# Side-chain swaps in a nanobody against a putative gamma-glutamylcyclotransferase

The starting design was a nanobody (VHH) that sat with all three CDRs against a largely helical surface of its target, a putative gamma-glutamylcyclotransferase from Gammaproteobacteria. All structures and binding outcomes here were computed, not measured.

Target sequence: MSNLFCYGTLMYKPLLRALLERDLSAEPATLEGYACFAIRSAAYPGIVAAEGNRVSGLLVRDIPPGAWLGLDRYEGEFYRRETVAVVLADDSEVEASTYVMRPRFRSRLSQRAWQYGPEAERYAAAQCEALLQRKGR

Starting nanobody: QVQLVESGGGLVQPGGSLRLSCAASGSISIFVVMGWYRQAPGEQRESVASMLSFGGAKYADSVKGRFTISRDNAKNTVALQMNSLKPEDTAVYYCHALRLGPGSEENYWGQGTQVTVSS

Predicted complex (target, then binder):
Amino acid sequence: MSNLFCYGTLMYKPLLRALLERDLSAEPATLEGYACFAIRSAAYPGIVAAEGNRVSGLLVRDIPPGAWLGLDRYEGEFYRRETVAVVLADDSEVEASTYVMRPRFRSRLSQRAWQYGPEAERYAAAQCEALLQRKGR
Amino acid sequence: QVQLVESGGGLVQPGGSLRLSCAASGSISIFVVMGWYRQAPGEQRESVASMLSFGGAKYADSVKGRFTISRDNAKNTVALQMNSLKPEDTAVYYCHALRLGPGSEENYWGQGTQVTVSS
Repeated sequence: MSNLFCYGTLMYKPLLRALLERDLSAEPATLEGYACFAIRSAAYPGIVAAEGNRVSGLLVRDIPPGAWLGLDRYEGEFYRRETVAVVLADDSEVEASTYVMRPRFRSRLSQRAWQYGPEAERYAAAQCEALLQRKGR
Repeated sequence: QVQLVESGGGLVQPGGSLRLSCAASGSISIFVVMGWYRQAPGEQRESVASMLSFGGAKYADSVKGRFTISRDNAKNTVALQMNSLKPEDTAVYYCHALRLGPGSEENYWGQGTQVTVSS
């Protein structure tokens, strides 16, 4: 079992639950040493290593070993999974995996800082509905 | 270019069994859902079974208890074990897959494999 740090579309808990078919608990967490940028023309972001910056997100505990296959497939080619330390509200550090923009795709990032909001939520909700319906067209 | 390749169809007597398999051809498999649909002559294509890359299977009521979907995560393939086959299971069976993620919502279909249940 290992932990996940979410900062993008997976912050929409119904999507994460649909991908994993489990109830999971989440709590606020901060990833230091990374910055979150908008991807041009997209509702989803990327993070890159950036000294002096930080990313707000959620820590989700105890992801089953087999579930990482589904998460990796969902995140796809833009990201790679990395092990990081995140800081909780009580200042404790917790090891987690997160999805970092691959160097090959960094040119898709704009200069605009990105925050999870209504547009990202609508995008994640549409993806969640497609997944729950097991779309077959 | 990703294509789905079915195998395992054929002719079988009522009460018999068949195992269908579906794999992505090409360089990678990227699907969060794989599953099976079927279409009998004169009928609409219907969902039979589907499976997430991790976790649950869903089944049409008409096949529950007789059909089992399973996956091989190492090969990124999905199989359909069909037991206690009935004449009404006669159809072309299509593999289906869903690619879903940031920037992607894509549905893929195989060409189909015939299953015939007849005396």

Residues are numbered sequentially along each chain, not by an antibody scheme. In CDR1, the binder's V32 lay against target R73 and Y74, and V33 against target R134. In CDR2, L52 and G56 met target E21, while F54 rested around target L20 and A67. CDR3 placed L100 and P102 beside target Y74 and offered backbone hydrogen bonds to target Y123 and Q127. Each variant was built on, and compared with, the best design so far, called the incumbent.

## P102S

Per the model, P102S probably impairs recognition of the target severely. The CDR3 proline had nestled among target Y44, Y74, E75 and Y79, and with serine the binder could not be placed reliably. Proline stiffens a loop and offers a nonpolar ring to neighbouring tyrosines, so serine plausibly gave up both shape and fit.

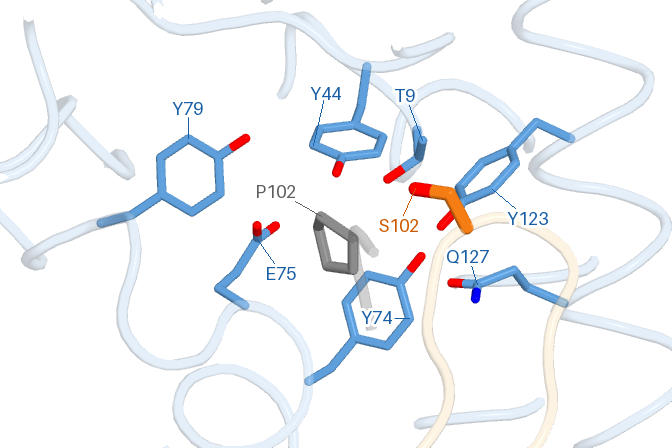
P102S laid onto the earlier pose near target Y44, Y74, E75 and Y79, with the old side chain gray, the new one orange and target residues blue. These views use one predicted model apiece and draw its polar contacts as dashes; the discussion ignores those that don't recur across predictions.

## L52S and G56S

On this prediction, L52S with G56S would make binding stronger. In CDR2, L52 had leaned on target E21 and L131, and G56 had bonded to E21 through its backbone. Both serines now hydrogen-bonded to E21, and small hydroxyl groups likely suit an acidic loop residue better than a leucine does.

Elsewhere, binder Y37 gained a hydrogen bond to target R134, V33 reached target K135, and F54 traded target P64 and G66 for L19. Binder F31 lost its backbone bond to target R73. Neither swap can be credited alone, and both were carried forward in the new incumbent.

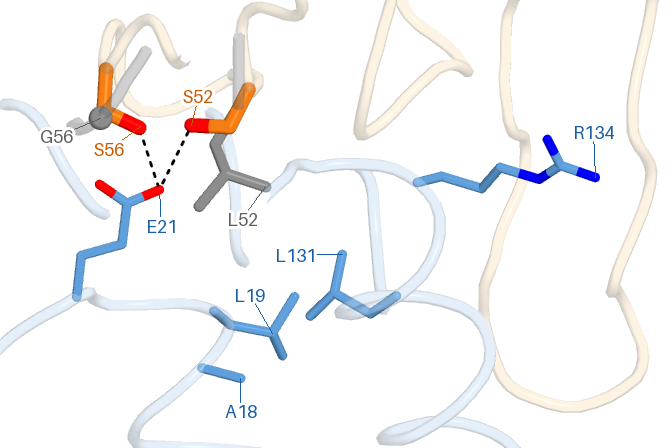
L52S and G56S beside target L19, E21 and L131.

## I28Y and H96Y

On the matter of I28Y with H96Y, predicted binding suffered greatly. I28 in CDR1 had only grazed target R73, and its replacement found no lasting partner. At the base of CDR3, Y96 kept the histidine's contact with target R134 and added a hydrogen bond, but binder N107 and W109 lost their hold on that arginine. The larger ring may have displaced them, although the CDR1 swap could share the blame.

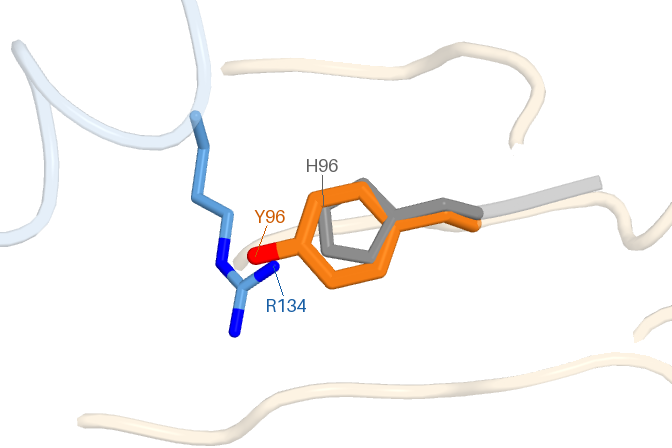
H96Y next to target R134.

## F54Q and L100F

For the binder carrying F54Q and L100F, the modelled association was heavily disfavored relative to the incumbent. F54 in CDR2 had covered target L19, L20, A67, G70 and L71, while L100 in CDR3 had sat among target Y74, Q127 and L131. No dependable pose emerged for the variant. Glutamine is a poor chemical match for the first, nonpolar patch, and phenylalanine may be too bulky for the second, but the two effects were not separated.

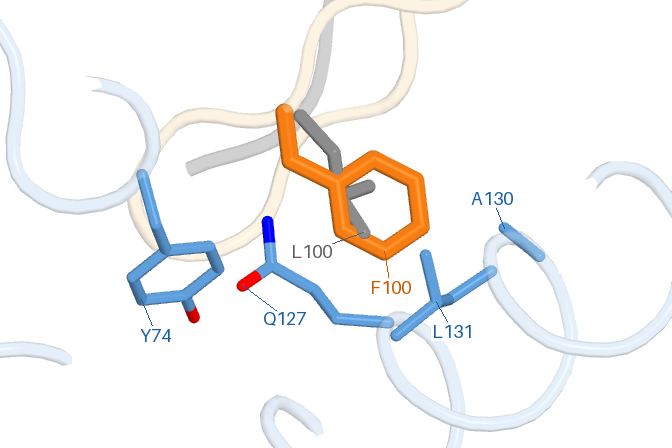
L100F laid onto the earlier pose among target Y74, Q127 and L131.

## L100I

Per the model, L100I probably impairs recognition of the target. Isoleucine touched the same target residues as leucine, Y74, Q127 and L131, and binder S53 even gained contact with target R73. The contacts therefore did not explain the loss. Branching closer to the backbone may fit the site or the loop less well.

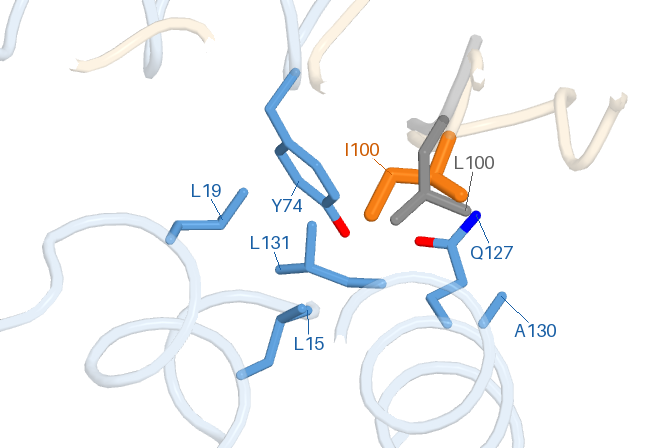
L100I among target Y74, Q127 and L131.

## K58Y

On this prediction, K58Y would make binding essentially no different. The CDR2 lysine had sat close to the like charge of target K135, whereas tyrosine lay against target K135 and G136. Removing that repulsion brought no evident benefit, perhaps because flexible lysines near a chain end can easily avoid each other. The swap was not kept.

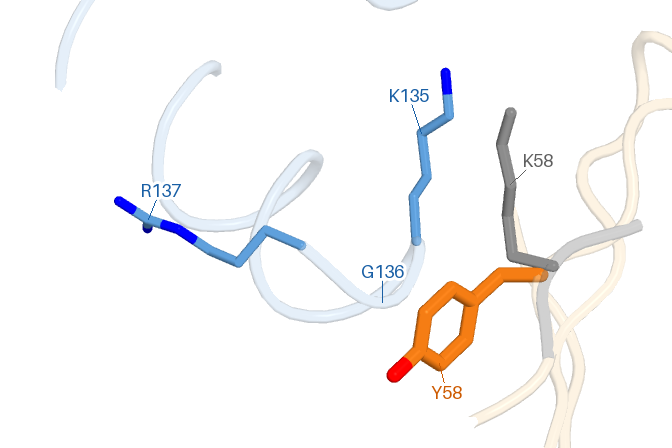
K58Y near target K135, G136 and R137.

## P102A and G103A

On the matter of P102A with G103A, computed binding fell sharply. P102 had occupied the target's tyrosine cluster, and G103 had made a backbone hydrogen bond to target Y123. The binder moved to a different pose, with A102 at target R54 and S56 and A103 lacking a stable partner. Proline and glycine together favor tight turns, which a pair of alanines may not reproduce.

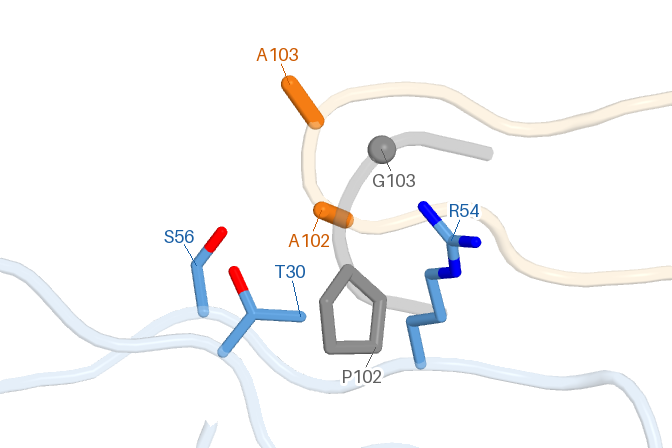
P102A and G103A near target T30, R54 and S56, with the old binder laid onto the new pose.

## L100F and G101A

For the binder carrying L100F and G101A, the predicted association was less favorable than the incumbent's. L100 had fitted against target Y74, Q127 and L131, with the G101 backbone bonded to target Y123 and Q127. In a changed pose, F100 met target M11, P28 and S56 through L58 and made a backbone bond to Q115, which A101 merely brushed. Added bulk at either position may have been hard to accommodate at the original site.

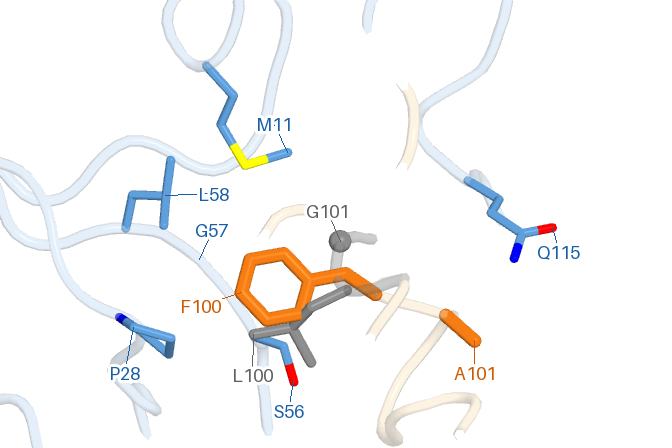
L100F and G101A near target M11, P28, L58 and Q115, with the old binder laid onto the new pose.

## P102D

Per the model, P102D probably does serious harm to recognition of the target. The variant settled into no trustworthy pose. Aspartate in the proline's place would bring a negative charge among the target's tyrosines and next to its E75. Since uncharged serine also fared very poorly, losing the ring itself was the likelier common cause.

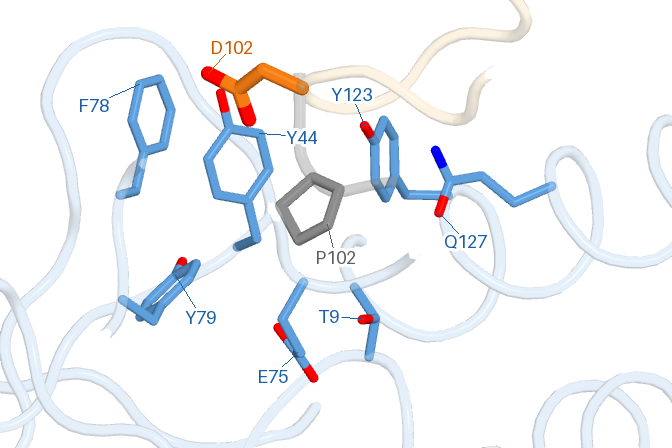
P102D laid onto the earlier pose near target Y44, E75 and Y79.

## L100H

On this prediction, L100H would make binding much weaker. Leucine's fit against target Y74, Q127 and L131 gave way to a complex with no well-defined arrangement. Histidine is similar in size but flat and polar, and probably substitutes poorly for a branched hydrocarbon here.

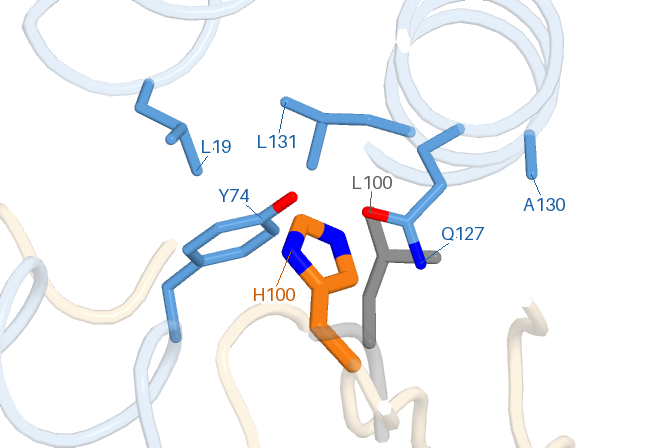
L100H laid onto the earlier pose among target L19, Y74, Q127 and L131.

## L100S

On the matter of L100S, modelled binding dropped steeply. Again the binder's position was uncertain. Serine would leave most of leucine's space beside target Y74 and L131 empty. Taken with the isoleucine and histidine variants, this suggested that the site depends on shape as well as nonpolar character.

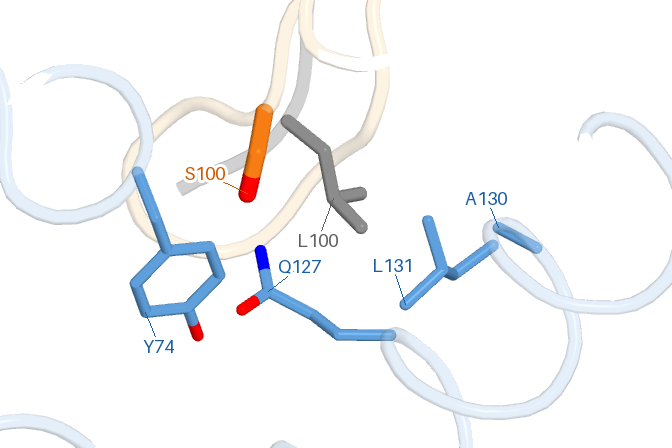
L100S laid onto the earlier pose among target Y74, Q127 and L131.

## H96E and N107E

For the binder carrying H96E and N107E, the computed association was far less favorable than the incumbent's. At the two ends of CDR3, H96 had lain against target R134 and N107 had hydrogen-bonded to it. Both glutamates formed salt bridges with that arginine, while binder Y37 lost its bond to it and nearby contacts around target K135 were reshuffled.

The new bridges alone would have suggested a gain. Two neighbouring carboxylates may repel each other and cost more to strip of water than one arginine repays.

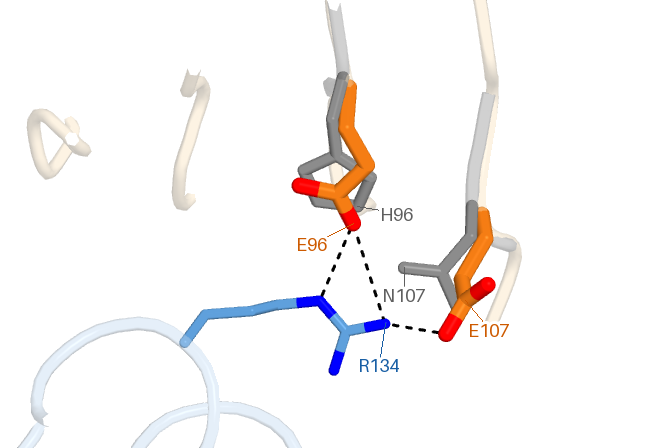
H96E and N107E around target R134.

## S104Y

Per the model, S104Y probably enhances recognition of the target. The CDR3 serine had contributed only a backbone hydrogen bond to target Q127. Tyrosine kept that bond, laid its ring against target E77 and F78, and hydrogen-bonded to E77. A long aromatic side chain with a polar tip seems well matched to this loop, which serine had not reached. The swap joined L52S and G56S in the new incumbent.

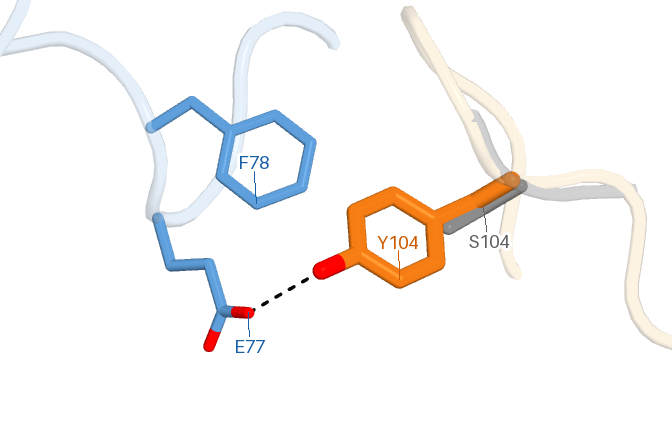
S104Y against target E77 and F78.

## V33L and E105F

On this prediction, V33L with E105F would make binding weaker. V33 in CDR1 had touched target R134 and K135, and E105 in CDR3 had rested on target A130. The binder adopted another pose, in which L33 had no consistent partner and F105 lay against target P28 and S56. The pair did not reveal which swap drove the move.

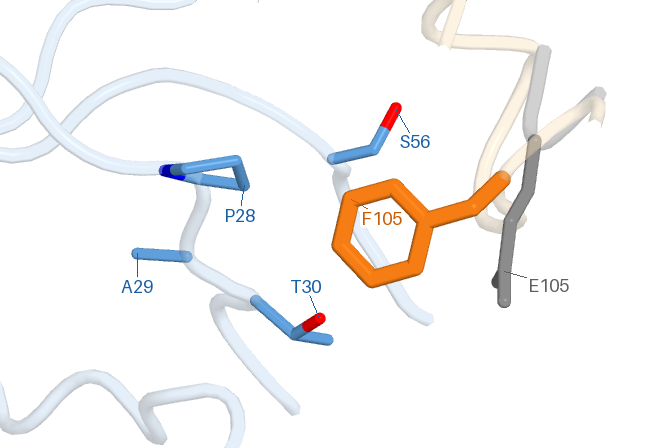
E105F from the double swap near target P28 and S56, with the old binder laid onto the new pose.

## E105F

On the matter of E105F alone, predicted binding suffered. Position 105 again left target A130 for target P28 and S56 in an altered pose, so V33L was not needed for the shift. Replacing a charged side chain with an aromatic one may have made a competing surface attractive without improving the original fit.

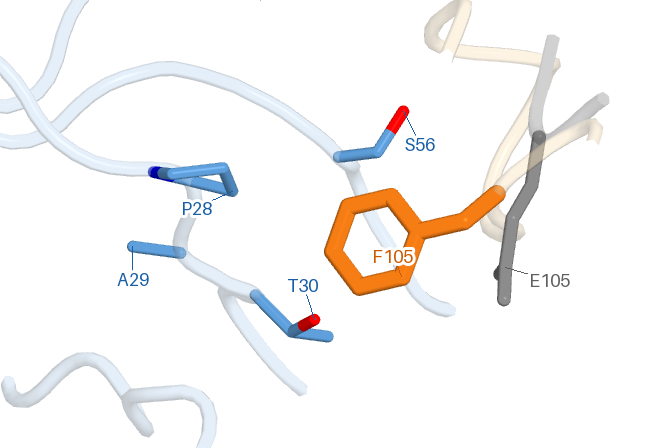
E105F alone near target P28, A29, T30 and S56, with the old binder laid onto the new pose.

## S52R and L100I

For the binder carrying S52R and L100I, the modelled association was disfavored relative to the incumbent. Where S52 had hydrogen-bonded to target E21, arginine formed a salt bridge and also bonded to the backbone of target A18 and L131. I100 kept leucine's partners. However, binder V33 and Y37 lost their contacts with target R134, and binder S50 its bond to the target K135 backbone. L100I had already been unfavorable alone, so the arginine's own effect remained unclear.

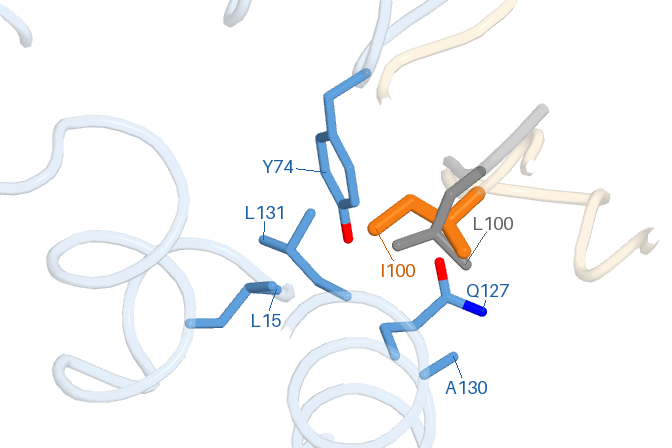
L100I, from the variant that also carried S52R, among target Y74, Q127 and L131.

## L100I and E105F

Per the model, L100I with E105F probably impairs recognition of the target badly. This time F105 stayed at the original site, extending glutamate's contact with target A130 to A126 and Q127, and I100 retained leucine's neighbours. Binder L98 also reached target A130, but V32 came away from target R73 and Y74, and S50 from the target K135 backbone. Each swap had been unfavorable separately, and together they may have tilted CDR1 off the surface.

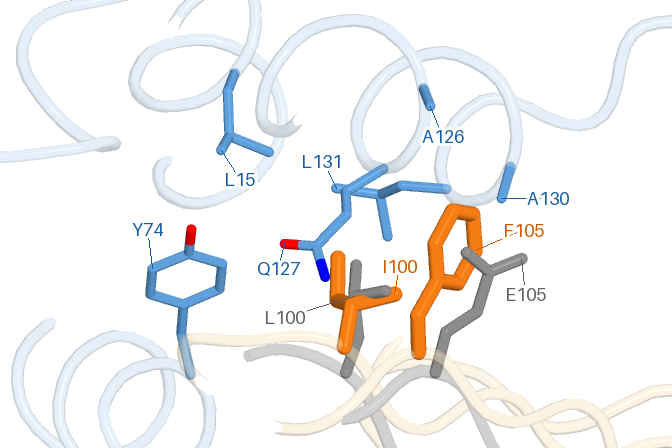
L100I and E105F near target Y74, A126, Q127, A130 and L131.

## The final design and what the target wants

The best design carried L52S, G56S and S104Y. It was predicted to bind far better than the starting nanobody, with a confidently modelled interface.

Final nanobody: QVQLVESGGGLVQPGGSLRLSCAASGSISIFVVMGWYRQAPGEQRESVASMSSFGSAKYADSVKGRFTISRDNAKNTVALQMNSLKPEDTAVYYCHALRLGPGYEENYWGQGTQVTVSS

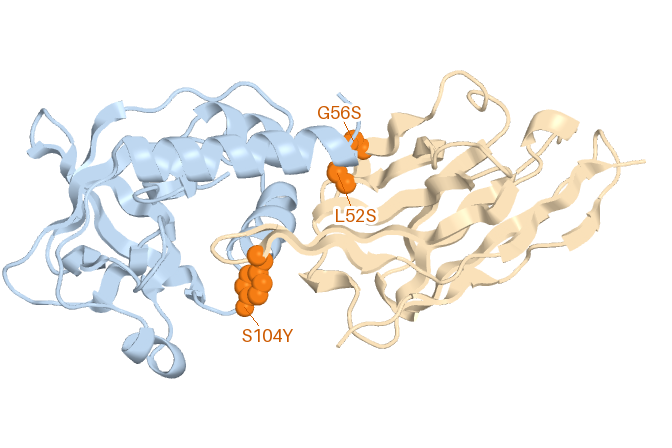
The final complex, with the target pale blue, the binder pale orange and side chains that differ from the start as orange spheres.

The predictions favor a CDR3 with leucine at 100, against target Y74, Q127 and L131, and proline at 102, among the target's tyrosines. Every variant that replaced either lost ground, even with isoleucine at 100. The glycines at 101 and 103, whose backbones bonded to target Y44, Y123 and Q127, look worth keeping, though neither was changed alone. At 104, the predictions favor tyrosine, reaching target E77 and F78.

In CDR2, they favor serines at 52 and 56 as a pair, both bonding to target E21. F54 covered the nonpolar patch around target L19, L20 and A67, although its importance was not isolated. Position 58 accepted lysine or tyrosine about equally. Around target R134, the preferred arrangement was the existing set of binder V33, Y37, H96 and N107.

The predictions argue against polar residues at 100 or 102, phenylalanine at 105, and paired glutamates around target R134. New hydrogen bonds and salt bridges did not guarantee a predicted gain, and several variants that made them lost established contacts nearby.